Engineer: The target is chicken TBC1 domain family member 23 (TBC1D23), possibly just one domain of it, and the binder is an antibody Fv.

Target sequence: QLPADLRAKVWKIALNVVGKGDSLASWDGCLDLPEQSIIHKDCQELIDRLSVPEDEKSVLLLDIESVITFYCKSRNVKYSSCLGWIHLLRPLVHLRLPRSDLYNCFYAIMNKYIPRDCFLKGRPFHLFRLLLQYHEPELCSFLDTKKMTPDSYALNWLGSLFSYYCSTEVTQAIWDGYLQQA

Starting heavy chain (HC) and light chain (LC): VH: EVQLVQSGAEVKKPGESLKISCKGSGYSFTSYWIAWVRQMPGKGLEWMGMIYPDNTDTRYSPSFQGQVTISADKSITTAYLQWSSLKASDTAMYYCARLDYGEYGYFDYWGQGTLVTVSS VL: DIVMTQTPLSSPVTLGQPASISCRSSQSLVHWEGNTYLSWLQQRPGQPPRLLIYKISNRFSGVPDRFSGSGAGTDFTLKISRVEAEDVGVYYCMQATHIPLTFGGGTKVEIK

Where does the antibody sit?

Analyst: On a target loop running from Asn16 to Ser26, and against nearby helical residues including Tyr107, Asn111 and Lys112. Numbering is sequential along each chain, and antibody residues always carry HC or LC. All the structures and outcomes here are predictions rather than measurements, so real binding may differ.

Engineer: What does HC Thr56 to Gln do, in CDR-H2?

Analyst: Computed binding is essentially unchanged. Both side chains only graze target Tyr107. Nearby, HC Asp54 gains packing against target Lys112, while HC Asn55 loses it with target Asn111. The starting design remains the baseline.

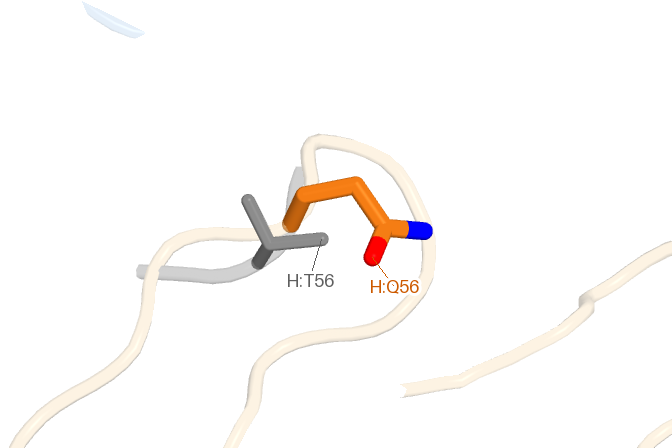
HC Thr56 to Gln, with the old side chain gray and the new one orange; target residues, otherwise blue, are too distant to appear. Dashes in these pictures mark polar contacts in a single prediction; the text counts only contacts that most of the models share.

Engineer: And HC Thr56 to Ile?

Analyst: It is predicted to be harmless, with no real gain. Ile brushes target Tyr107 and Asn111, probably too lightly for its hydrophobic surface to matter. HC Thr56 stays.

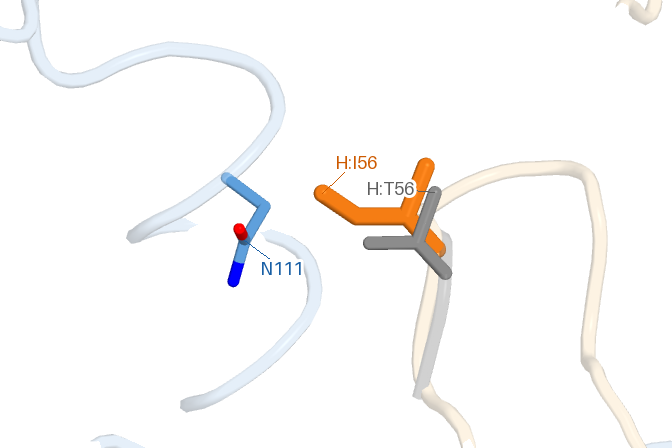
HC Thr56 to Ile, with target Asn111.

Engineer: What about LC Ile99 to Ala, in CDR-L3?

Analyst: The calculation is indifferent. Ala rests against target Ala25 and Ser26 as Ile does, so a methyl group seems enough to maintain that contact. The baseline stands.

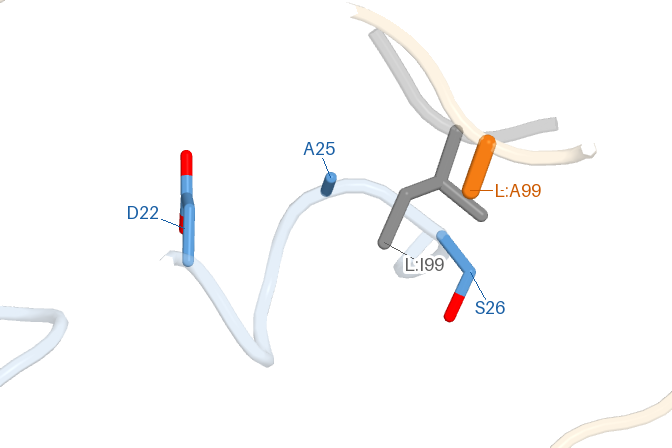
LC Ile99 to Ala, with target Asp22, Ala25 and Ser26.

Engineer: How does HC Thr56 to Glu fare?

Analyst: Computed binding goes up. Like Thr, Glu only skims target Tyr107, so its own contacts don't explain the gain, though HC Asp54 adds a hydrogen bond to target Asn16. Since the similarly sized but neutral Gln makes no difference, negative charge may suit a site bearing target Lys20 and Lys112. This candidate becomes the baseline.

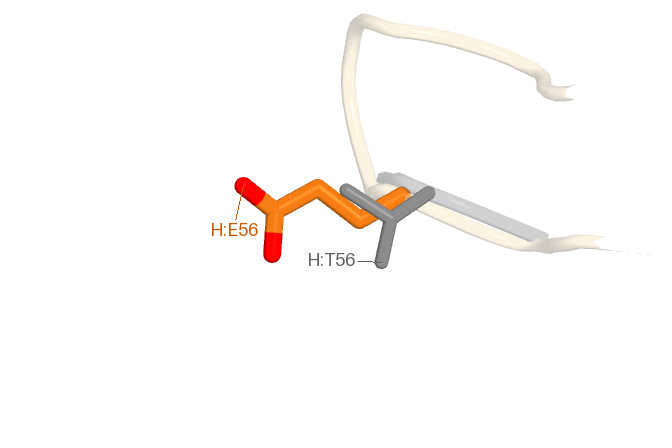
HC Thr56 to Glu, with no target residue near enough to show.

Engineer: On that baseline, what does LC Ile99 to Leu give?

Analyst: No appreciable change in predicted binding. Leu covers the same target Ala25 and Ser26 with the same bulk. Elsewhere, HC Tyr101 gains a hydrogen bond to the backbone of target Asp22, while HC Arg59 approaches the like charge of target Lys20. The replacement is not kept.

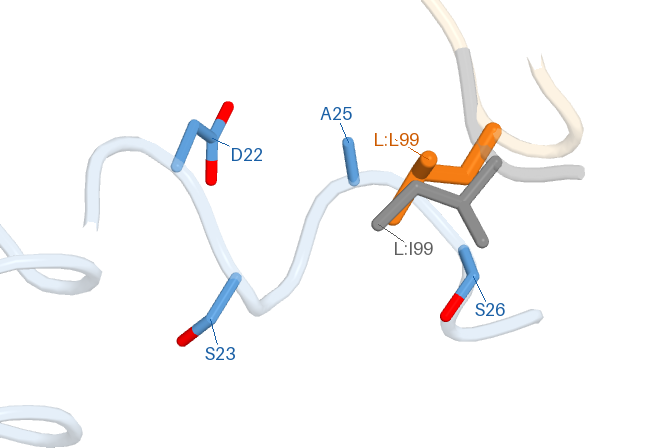
LC Ile99 to Leu, with target Asp22, Ser23, Ala25 and Ser26.

Engineer: What happens with HC Asp57 to Asn, in CDR-H2?

Analyst: It is predicted to weaken binding sharply. Asp lies against target Lys20 and Tyr107 and forms a salt bridge with that lysine. With Asn, the antibody cannot be placed reliably, so its new contacts are unknown. Asn keeps the shape but drops the charge, which suggests the salt bridge is crucial. HC Asp57 stays.

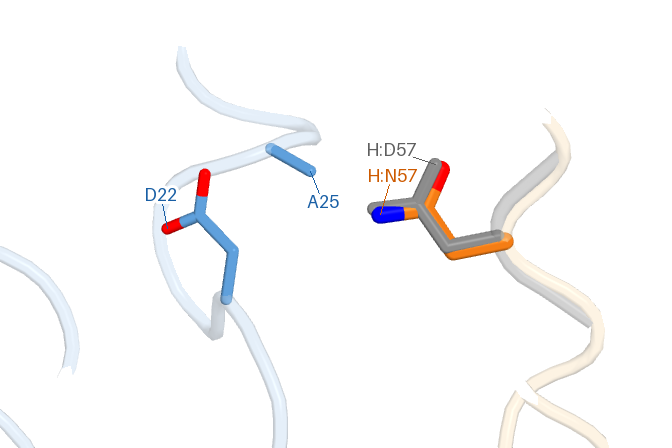
HC Asp57 to Asn, with the old binder overlaid on the new pose, beside target Asp22 and Ala25.

Engineer: And HC Gly102 to Glu, in CDR-H3?

Analyst: That is strongly disfavored by the calculation. Gly makes a backbone-to-backbone hydrogen bond with target Gly19, whereas the Glu candidate has no trustworthy binding geometry. Such a close approach may leave no room for a side chain, or the loop may need glycine's flexibility. The baseline keeps Gly.

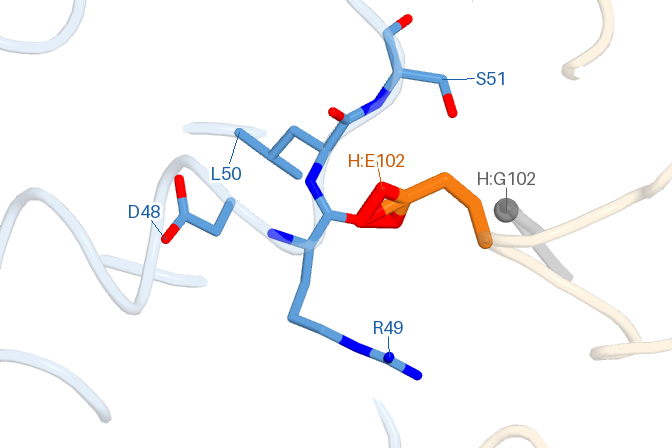
HC Gly102 to Glu, with the old binder overlaid on the new pose, beside target Asp48, Arg49, Leu50 and Ser51.

Engineer: What about HC Trp33 to Gln, in CDR-H1?

Analyst: Computed binding goes down steeply. Trp both presses against target Lys20 and hydrogen-bonds to its backbone. With Gln, the arrangement of the complex is uncertain. Gln can also donate a hydrogen bond, so the broad, rigid ring is probably what is missed. Trp is retained.

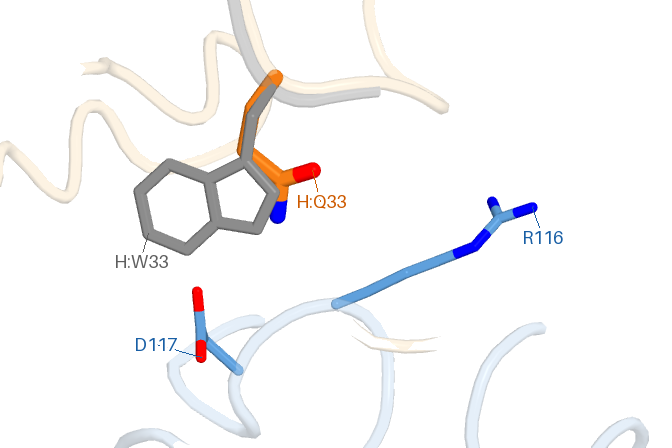
HC Trp33 to Gln, with the old binder overlaid on the new pose, beside target Arg116 and Asp117.

Engineer: How does LC Ile99 to Phe come out?

Analyst: It is predicted to strengthen binding. The partners are still target Ala25 and Ser26, while HC Tyr52 loses contact with target Gly19 and HC Asn55 loses a backbone hydrogen bond to target Asn111. Those changes don't account for the gain, but a flat ring may cover this patch better than Ala, Ile or Leu. LC Phe99 joins HC Glu56 in the baseline.

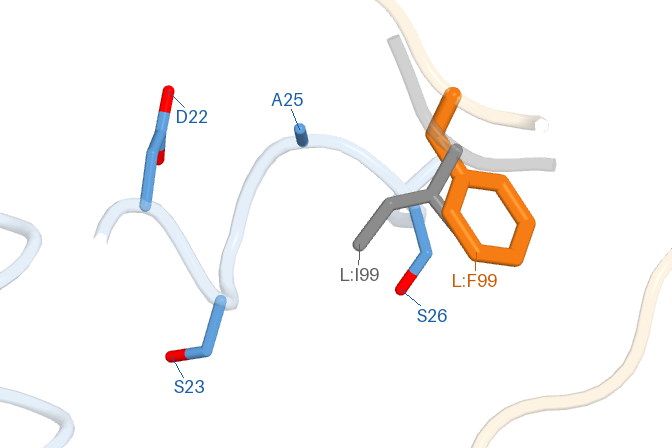
LC Ile99 to Phe, with target Asp22, Ser23, Ala25 and Ser26.

Engineer: What does HC Asn55 to Tyr do, in CDR-H2?

Analyst: It is computed to be neutral. Asn sits against target Tyr107 and Asn111. Tyr contacts target Tyr107, Ala108 and Lys112 and hydrogen-bonds to the backbone of target Leu15, while HC Asp54 loses packing with target Asn16. The gains and losses may cancel, and the baseline holds.

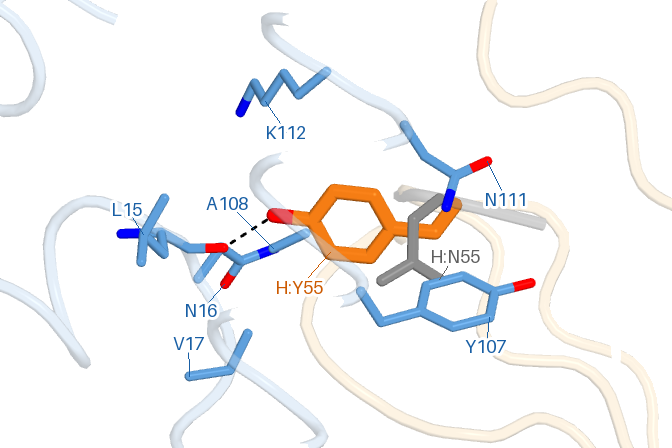
HC Asn55 to Tyr, with target residues including Leu15, Tyr107, Ala108 and Lys112.

Engineer: And HC Asn55 to Glu?

Analyst: This replacement is favored by the calculation. Glu keeps the contacts with target Tyr107 and Asn111, adds target Ala108, and forms a salt bridge with target Lys20. HC Asp54 loses the same packing as in the Tyr candidate. Because Tyr's extra contacts bring no benefit, the charge pairing is the likely cause. HC Glu55 enters the baseline.

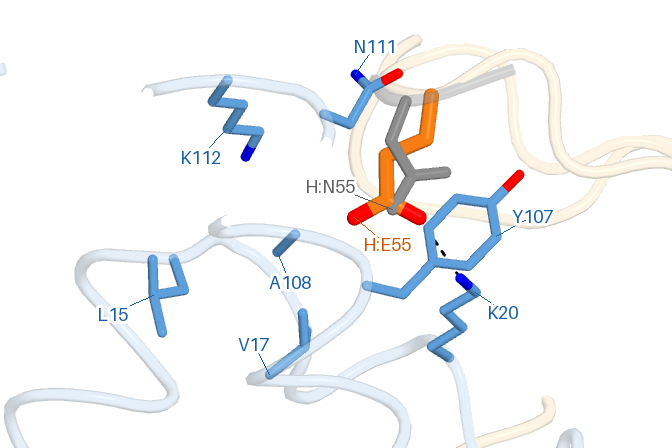
HC Asn55 to Glu, with target residues including Lys20, Tyr107, Ala108 and Asn111.

Engineer: What about LC Trp32 to Tyr, in CDR-L1?

Analyst: Computed binding holds about level. Trp hydrogen-bonds to target Asp22 and leans on target Pro98, whereas Tyr hardly reaches the target. Neighboring LC Glu33 may compensate by picking up that proline and a hydrogen bond to target Ser100. The baseline keeps Trp.

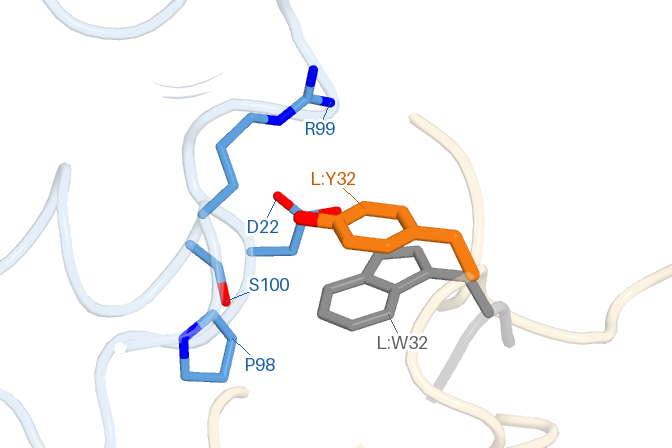
LC Trp32 to Tyr, with target Asp22, Pro98, Arg99 and Ser100.

Engineer: How does HC Tyr101 to Trp fare, in CDR-H3?

Analyst: It is predicted to be neither helpful nor harmful. Tyr lies along target Lys20, Gly21 and Asp22. Trp trades target Gly21 for Ser23 and Ala25 and adds a backbone hydrogen bond with target Gly19. Either ring seems to serve, so Tyr stays.

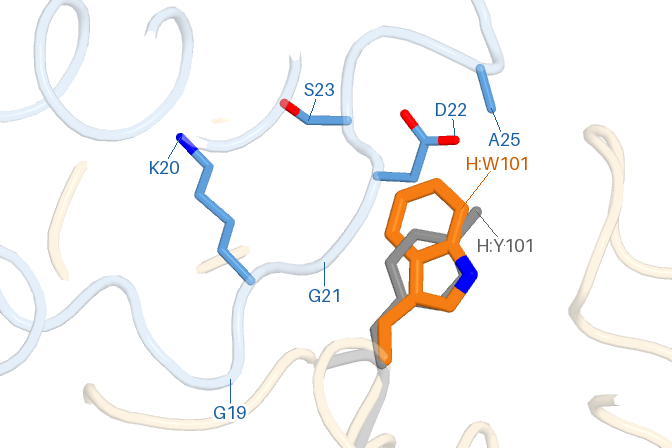
HC Tyr101 to Trp, with target Gly19 through Ser23 and Ala25.

Engineer: And HC Asp54 to Phe, in CDR-H2?

Analyst: It is computed to be highly unfavorable. Asp has a hydrogen bond to target Asn16 and a salt bridge with target Lys112. Phe touches both residues, plus target Leu15 and Ala108, but can form neither bond. Hydrophobic contact apparently cannot replace those polar pairings, and the candidate is set aside.

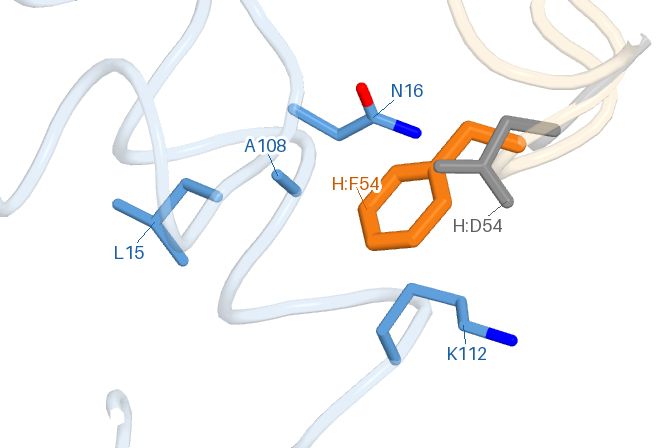
HC Asp54 to Phe, with target Leu15, Asn16, Ala108 and Lys112.

Engineer: Which design is best overall?

Analyst: The one combining HC Thr56 to Glu, LC Ile99 to Phe and HC Asn55 to Glu. The calculation favors it far above the start, and its interface is predicted with confidence.

Final sequences: VH: EVQLVQSGAEVKKPGESLKISCKGSGYSFTSYWIAWVRQMPGKGLEWMGMIYPDEEDTRYSPSFQGQVTISADKSITTAYLQWSSLKASDTAMYYCARLDYGEYGYFDYWGQGTLVTVSS VL: DIVMTQTPLSSPVTLGQPASISCRSSQSLVHWEGNTYLSWLQQRPGQPPRLLIYKISNRFSGVPDRFSGSGAGTDFTLKISRVEAEDVGVYYCMQATHFPLTFGGGTKVEIK

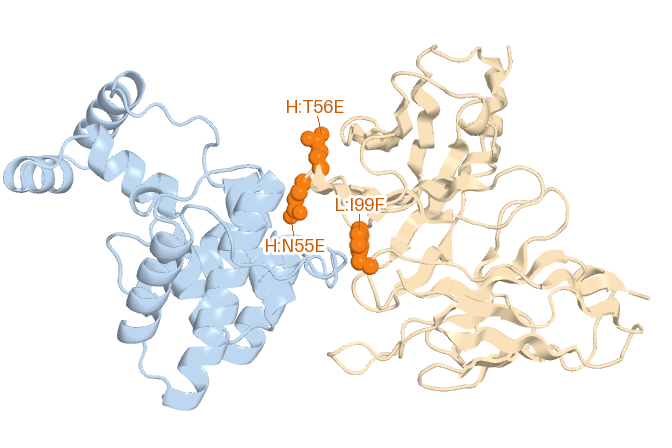
The whole final complex, with the target pale blue, the binder pale orange and the side chains that differ from the start as orange spheres.

Engineer: So what does this target want from a binder?

Analyst: The predictions favor surrounding target Lys20 with acids at HC positions 55 and 57 and the ring of HC Trp33, while HC Gly102 meets the adjacent target backbone. They also favor Asp at HC position 54 for target Asn16 and Lys112, Glu at the peripheral HC position 56, and Phe at LC position 99 over target Ala25 and Ser26. Either Tyr or Trp is tolerated at HC position 101 and LC position 32. They disfavor neutralizing HC Asp57, trading HC Asp54 for a hydrophobic ring, removing the ring of HC Trp33, or putting a large charged side chain in place of HC Gly102.